# Side-chain choices in a minibinder against a bacterial ArsR-type protein

A surface that mixes oily and polar groups poses two problems at once: a binder must cover the hydrocarbon while leaving charges and amides with either a partner or access to water. The site on this target, a bacterial HTH arsR-type domain-containing protein, was such a surface, with leucines and aromatic rings lying beside arginine, glutamine and asparagine.

Target sequence: METDLALEALRALGHESRLAAFRQLVQAGADGLSVGELRERLQLPPATLSAHLNVLRAAGLVGDVREGRVIRVRADYTRMNDLLAYLTENCCQGAACGPDLSCPPRKTPGVR

Starting minibinder, 89 residues: PSLKEMMRAQTARELRAYEEMAEELESPKLKKMMQIVIVFYDFVLVQLENPKIEVDDALKLQFKRTRKLLRMFGRYVARLDREERRRKQ

This is the structural model for those sequences.
């Protein structure tokens, strides 16, 4: 995953309501939620939820699945796994690493 | 208990602990940063709670990575929170 894509994903999650919506979709699992179900859980105005979902879609964090007349929104688990891998490949950035929190090799692997 | 149940119970305990930590942070910005990273525990936990999903090497790796990320980030956020409190004294 490229750094710009990771930053876009993190920026999309940097709003309280968008993060709450995304958490609900992650917790719902592979089936996701309908927009109506998500609106009920979050108690957000429809236009507000729609705008937040569009930001999450543009960041690739959620996708739609059409099931008949109902559109379900679900978290993109591949994008989440890629983001998780990106963040952990840059371990020890700005943090002290101890033996129990150490990154893989202690040498600087990116020197070439 | 099975490997899957041990992983689930540990993930659930750690999720609760990090949520409590995030609620105790003074800075709204630091709370939000912690909440973003905590979502990765949701990601792992929902899979461990699904009876149709077996623990494979990919899920084990996600579990290890999530714990590593939260430990690293939790220490960093806690340090920043202490520094902000000292500046306000």
């Amino acid at each position: 995953m490229e750094t710009d894509l990771a930053l876009e994903a993190l920026r999309a999650l940097g709003h309280e309501s968008r993060l709450a919506a995304f958490r609900q979709l992650v917790q719902a699992g592979a089936d996701g939620l309908s927009v109506g179900e998500l609106r009920e859980r979050l108690q957000l105005p429809p236009a507000t939820l729609s705008a937040h979902l569009n930001v999450l879609r543009a960041a690739g964090l959620v996708g739609d699945v059409r099931e008949g007349r109902v559109i379900r929104v679900r978290a993109d688990y591949t994008r989440m796994n890629d983001l998780l891998a990106y963040l952990t490949e840059n371990c020890c950035q700005g943090a002290a690493c101890g033996p129990d929190l150490s990154c893989p090799p202690r040498k600087t692997p990116g020197v070439r | 208990p099975s490997l899957k149940e041990m992983m689930r119970a540990q993930t659930a305990r750690e999720l609760r602990a990090y949520e409590e930590m995030a609620e105790e942070l003074e800075s709204p910005k630091l709370k939000k940063m912690m909440q973003i990273v905590i979502v990765f525990y949701d990601f792992v936990l929902v899979q461990l709670e699904n009876p149709k999903i077996e623990v494979d090497d990919a899920l084990k790796l996600q579990f290890k990575r999530t714990r590593k990320l939260l430990r690293m980030f939790g220490r960093y956020v806690a340090r920043l929170d202490r520094e902000e409190r000292r500046r306000k004294q």

The binder met the target mainly through helices 2 and 3. Each trial altered the parent sequence, meaning the best design so far, and only mutations from an improved variant were carried forward. The structures and binding effects described here, however reasonable, were computed and not measured.

## Trial 1: R65->M and L69->S

In helix 3, R65 lay against target L84, A85 and T88, and L69 against target L84 and L87. Changing them to methionine and serine was predicted to impair binding severely. No reliable arrangement of the complex emerged. Poorer coverage of the target's leucines was a plausible cause, though neither mutation was tested alone.

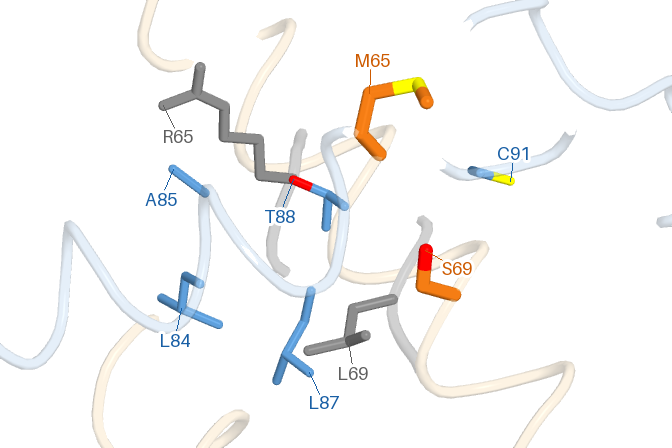
R65->M and L69->S near target L84, A85, L87 and T88, with old side chains gray, new ones orange and target residues blue. Here and below, any dashes link polar atoms that lie close in one sampled model; only those that persist from model to model count as bonds in the text.

## Trial 2: K32->I

K32, in helix 2, touched target G14 and hydrogen-bonded to its backbone. Isoleucine here was predicted to improve binding, and it entered the parent sequence. I32 gave up the hydrogen bond but rested against target G14 and E16. A compact nonpolar group probably suited this spot better than a flexible, charged one that is costly to remove from water.

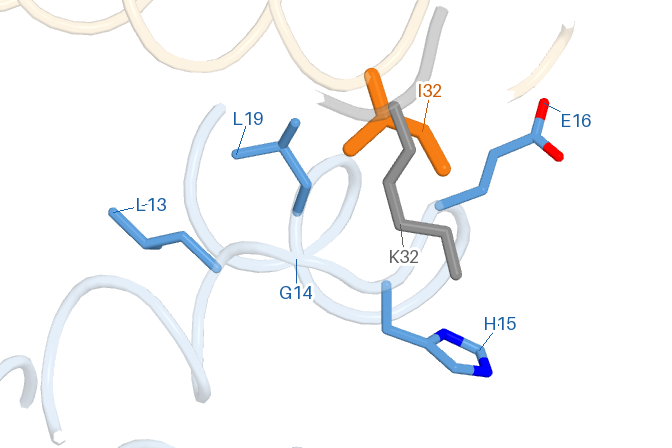
K32->I beside target G14, H15 and E16.

## Trial 3: Q62->E and K68->R

Both mutations fell in helix 3, where Q62 hydrogen-bonded to target N81 and K68 had no regular partner. Together they were predicted to impair binding greatly. R68 reached target L101, but E62 lost hold of target N81. Glutamate adds a charge and lacks glutamine's hydrogen-bond donor, which may have contributed.

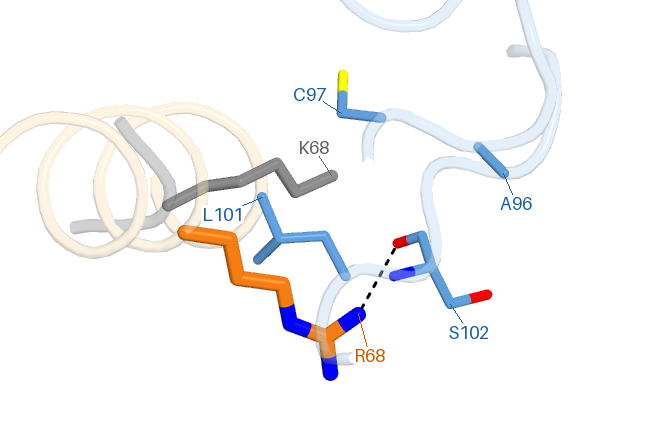
K68->R with target A96, C97, L101 and S102.

## Trial 4: Y18->F

Y18, in helix 1, made no lasting contact with the target, yet removing its hydroxyl was predicted to impair binding. F18 also stayed clear of the target, while contacts along helix 2 were rearranged, with gains at target L19, R23 and L84 and losses at target L13, G14 and L87. The effect was presumably indirect.

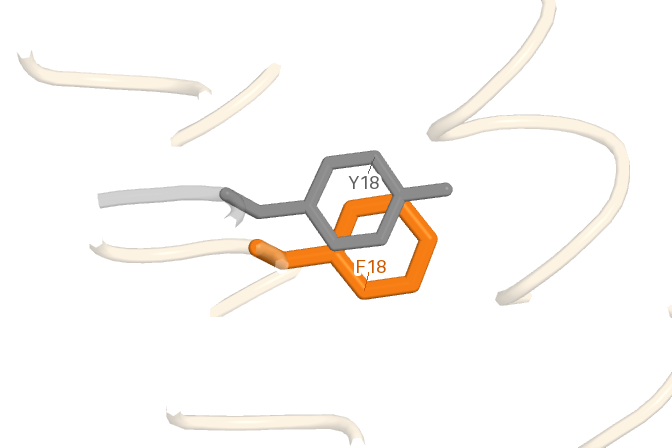
Y18->F, with no target residue near enough to be drawn.

## Trial 5: Q62->K and T66->Q

On helix 3, Q62 engaged target N81, and T66 grazed target L84. Lysine and glutamine in their places were predicted to impair binding. K62 kept a hydrogen bond to target N81 and Q66 pressed against target L84, but the binder moved and its R65 lost target L84, A85 and T88. The longer side chains may have displaced a useful neighbor.

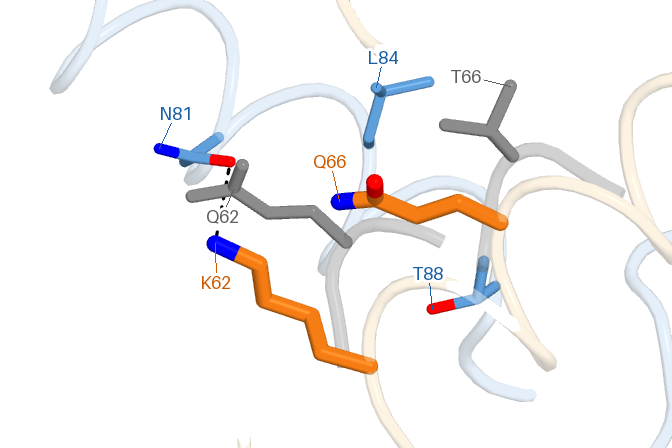
Q62->K and T66->Q near target N81, L84 and T88.

## Trial 6: M72->F

M72, in helix 3, touched target C91 and L101. Phenylalanine was predicted to leave binding essentially unchanged, so methionine stayed. F72 retained only the contact with target C91, suggesting that the ring was tolerated but offered nothing extra.

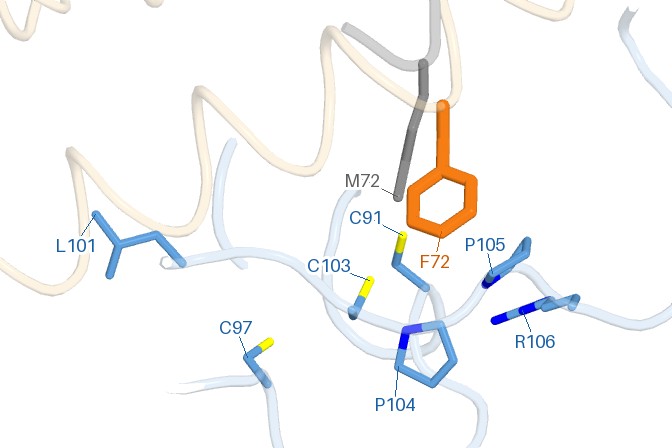
M72->F among target C91, C97, L101 and P104.

## Trial 7: R65->L

This mutation replaced the helix 3 arginine that stretched across target L84, A85 and T88. It was predicted to impair binding. L65 still met target L84 and T88 but missed A85, and the binder settled differently. Arginine combines a long hydrocarbon stem with a polar tip, which may have matched this partly polar patch better than leucine did.

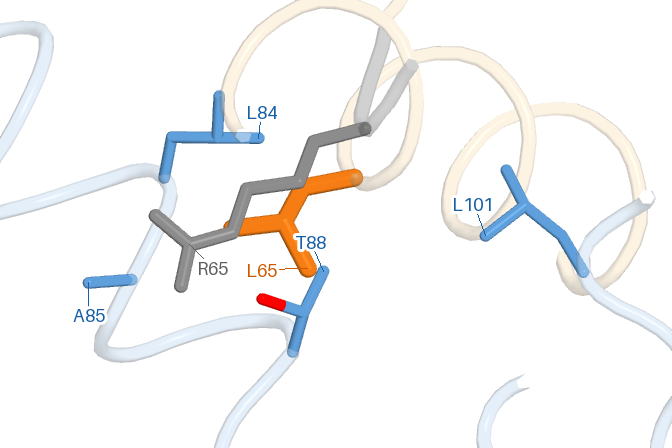
R65->L opposite target L84, A85 and T88.

## Trial 8: I38->V and V46->A

In helix 2, I38 brushed target R23 and V46 leaned on target Y77. Shortening both was predicted to impair binding. V38 remained marginal, and A46 only skimmed target V26, Q27, G29 and Y77. Looser packing against the tyrosine was a possible cause, though the two mutations were not separated.

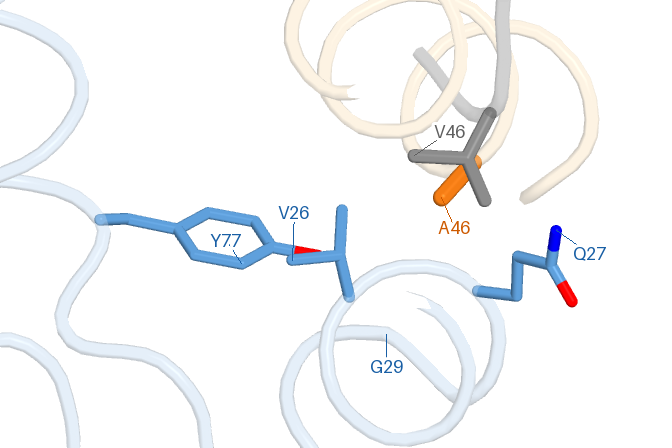
V46->A near target V26, Q27, G29 and Y77.

## Trial 9: L69->I

L69, in helix 3, contacted target L87 in the parent sequence. Its isomer isoleucine was predicted to impair binding. I69 touched the same residue, so the contacts did not explain the result. Branching next to the backbone may have suited the helix or the local fit less well.

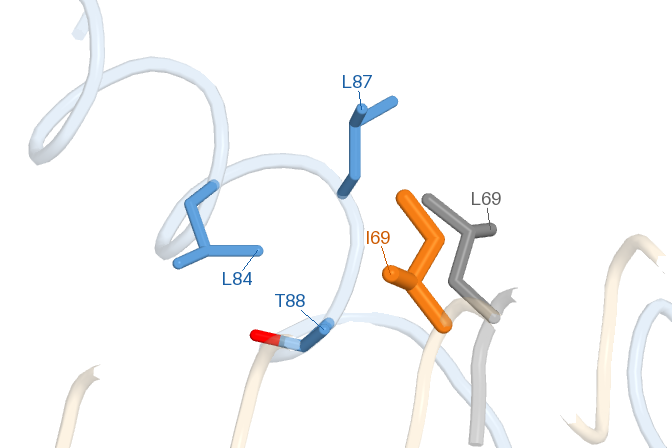
L69->I facing target L84, L87 and T88.

## Trial 10: I38->E and K68->Y

I38 of helix 2 lay just within reach of target R23, while K68 of helix 3 had no consistent partner. The double mutation was predicted to impair binding. This was despite a salt bridge from E38 to target R23, and Y68 touching target T88, C91 and L101 and hydrogen-bonding to the C91 backbone. Meanwhile, binder I32 lost target G14 and binder I36 lost target L13. The gains perhaps failed to repay these losses and the cost of stripping water from polar groups.

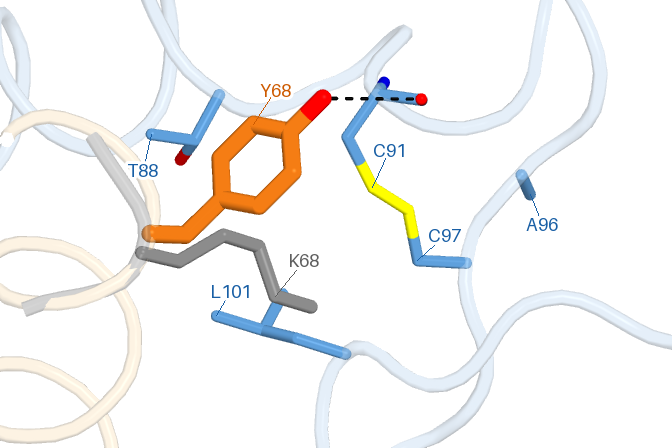
K68->Y with target T88, C91 and L101.

## Trial 11: M21->F and F43->M

M21, in helix 1, lay outside the interface, whereas F43, in helix 2, met target Y77, M80 and N81. Swapping the two residue types was predicted to improve binding, and both mutations joined the parent sequence.

M43 fitted against target V26, Y77 and M80, and binder V39 also reached target V26, although binder D42 lost its hydrogen bond to target Q27 and binder V46 left target Y77. Flexible methionine may have followed this nonpolar surface better than a rigid ring. F21 did not engage the target but could have helped from within the binder.

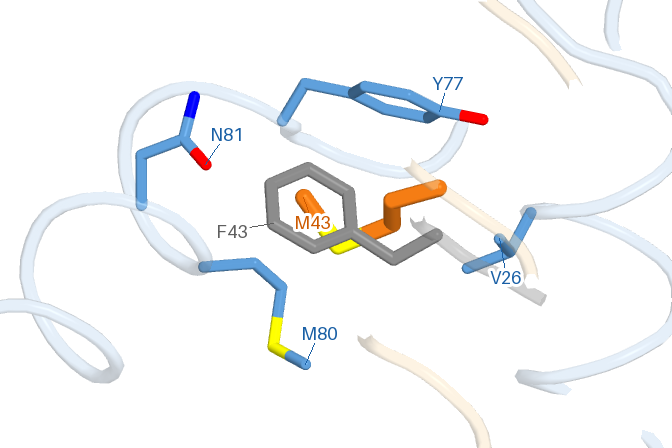
F43->M among target V26, Y77, M80 and N81.

## Trial 12: Q47->R and M72->L

Q47 of helix 2 rested on target Y77, and M72 of helix 3 now touched target C91 and C92. Introducing arginine and leucine was predicted to impair binding. The binder changed position, R47 found no stable partner, and L72 met target L101 and P104 instead. Leaving either the tyrosine or the cysteines could have been responsible.

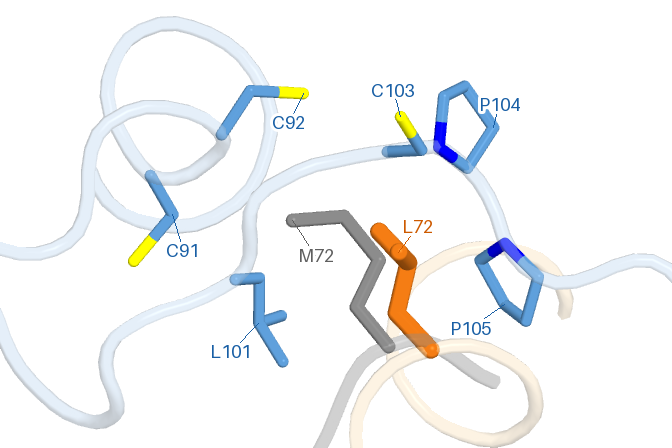
M72->L near target C91, C92, L101 and P104.

## Trial 13: V39->Y and F40->S

In the middle of helix 2, V39 touched target F22, R23 and V26, and F40 touched target M80, L83, L84 and L87. Mutating them to tyrosine and serine was predicted to impair binding drastically, and the binder could no longer be placed with confidence. Tyrosine may have crowded a valine-sized space, serine may have left a hydrophobic patch uncovered, or both.

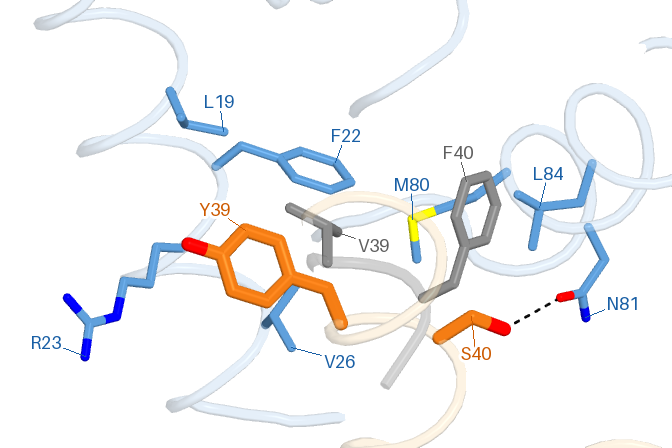
V39->Y and F40->S with target F22, R23, V26, M80 and L84.

## Trial 14: M43->W

M43, in helix 2, sat against target V26, Y77 and M80. Tryptophan was predicted to impair binding severely. W43 traded target V26 for N81, the binder shifted, and its Q47 and Q62 lost target Y77 and N81, respectively. The large ring probably disturbed these neighbors. Like phenylalanine before it, it missed the target valine that methionine reached.

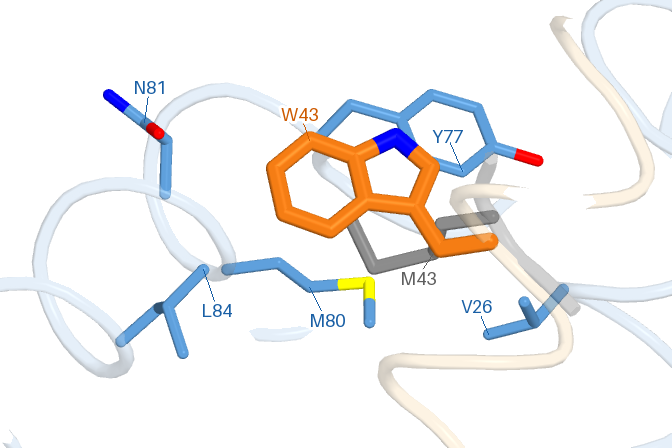
M43->W beside target V26, Y77, M80 and N81.

## Trial 15: R13->I and Y18->F

Neither of these helix 1 residues held a persistent contact with the target. Their joint mutation was predicted to have little effect on binding and was not kept. The binder moved, but I13 and F18 stayed off the interface. Since Y18->F alone had been unfavorable, either R13->I or the altered parent sequence may have offset it.

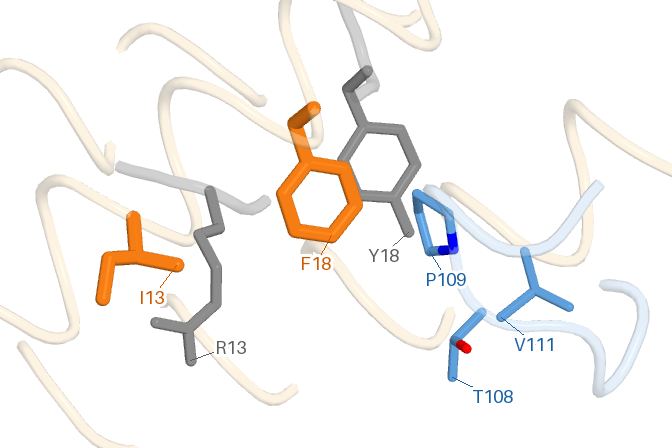
R13->I and Y18->F with target T108, P109 and V111.

## Trial 16: M43->W and Y76->A

Tryptophan again replaced the methionine that touched target V26, Y77 and M80, now alongside removal of the Y76 ring, which lay on helix 3 outside the interface. The pair was predicted to impair binding, though less than M43->W alone. W43 again exchanged target V26 for N81, binder Q47 lost target Y77, and binder Q62 lost its hydrogen bond. A76 did not engage the target, so any relief it gave was probably indirect.

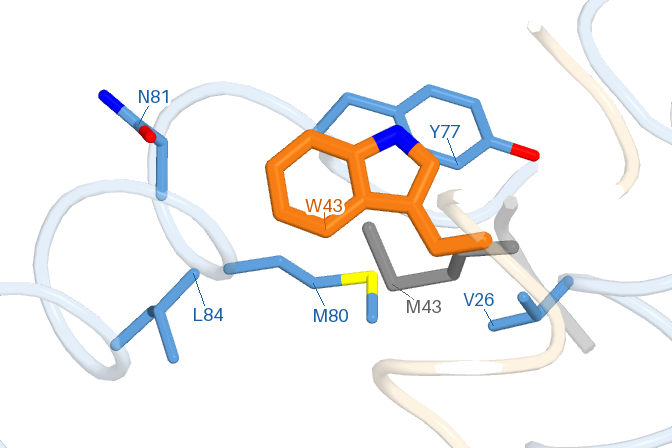
M43->W near target V26, Y77, M80, N81 and L84.

## Trial 17: L70->G and F73->V

In helix 3, L70 had no regular target partner and F73 only grazed target L101. Shrinking both was predicted to improve binding, and the pair was retained. G70 lightly brushed target T108, and V73 made no lasting contact. The binder repositioned, bringing its Q35 against target L19 and its D42 against target R23, and restoring the hydrogen bond from D42 to target Q27. Glycine usually destabilizes helices, but reduced bulk here may have let helix 2 seat better.

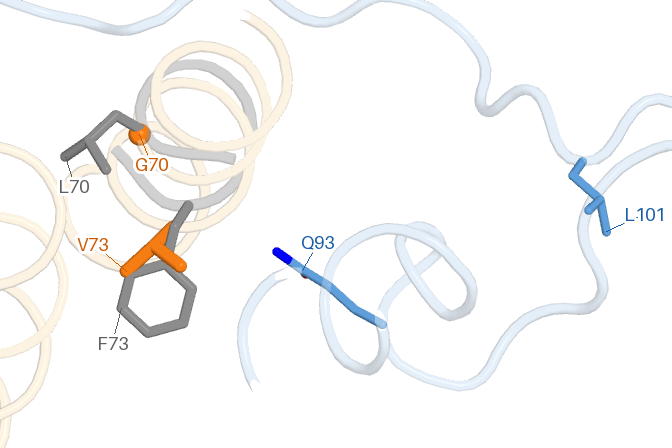
L70->G and F73->V with target Q93 and L101.

## The resulting design

The best variant carried M21->F, K32->I, F43->M, L70->G and F73->V. Together these were predicted to improve binding greatly over the start, with a confidently modelled interface.

Final sequence: PSLKEMMRAQTARELRAYEEFAEELESPKLKIMMQIVIVFYDMVLVQLENPKIEVDDALKLQFKRTRKLGRMVGRYVARLDREERRRKQ

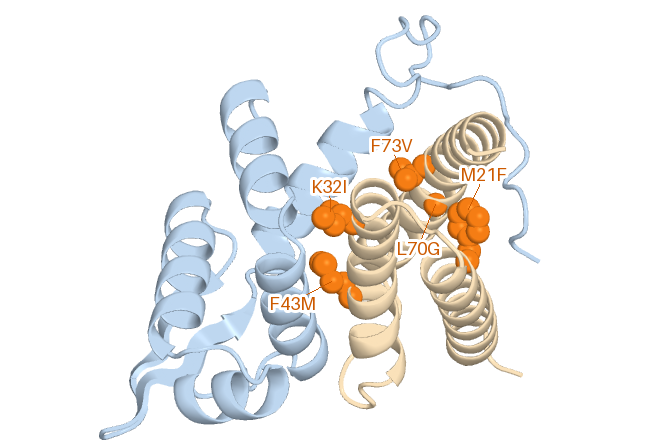
The whole final complex, with the target pale blue, the binder pale orange and side chains that differ from the start as orange spheres.

## What the predictions favored

Binder helix 2 carried the hydrophobic center. The predictions favored isoleucine at 32 beside target G14 and E16, and flexible methionine at 43 against target V26, Y77 and M80, although methionine arrived together with F21. Between them, compact V39 and aromatic F40 covered target F22 and V26 and the patch around target L84, and they tolerated joint replacement poorly. At the polar edge, binder E19 and D42, never varied, formed salt bridges with target R23, while binder V46 and Q47 lay against target Q27 and Y77.

On helix 3, the favored set was a neutral amide at 62 for target N81, a long arginine at 65 across target L84, A85 and T88, and leucine at 69 for target L84 and L87. In the final model, that arginine also formed a salt bridge with target E89. Binder position 72 accepted methionine or phenylalanine, and smaller residues at 70 and 73 were favored as a pair.

The predictions argued against tryptophan at 43, leucine at 65 and isoleucine at 69. With less certainty, because the mutations came in pairs, they also argued against charges at 47 or 62, a large ring at 39, alanine at 46, and serine at 40 or 69. Above all, they favored preserving the fit of both helices over adding contacts that came at the expense of existing ones.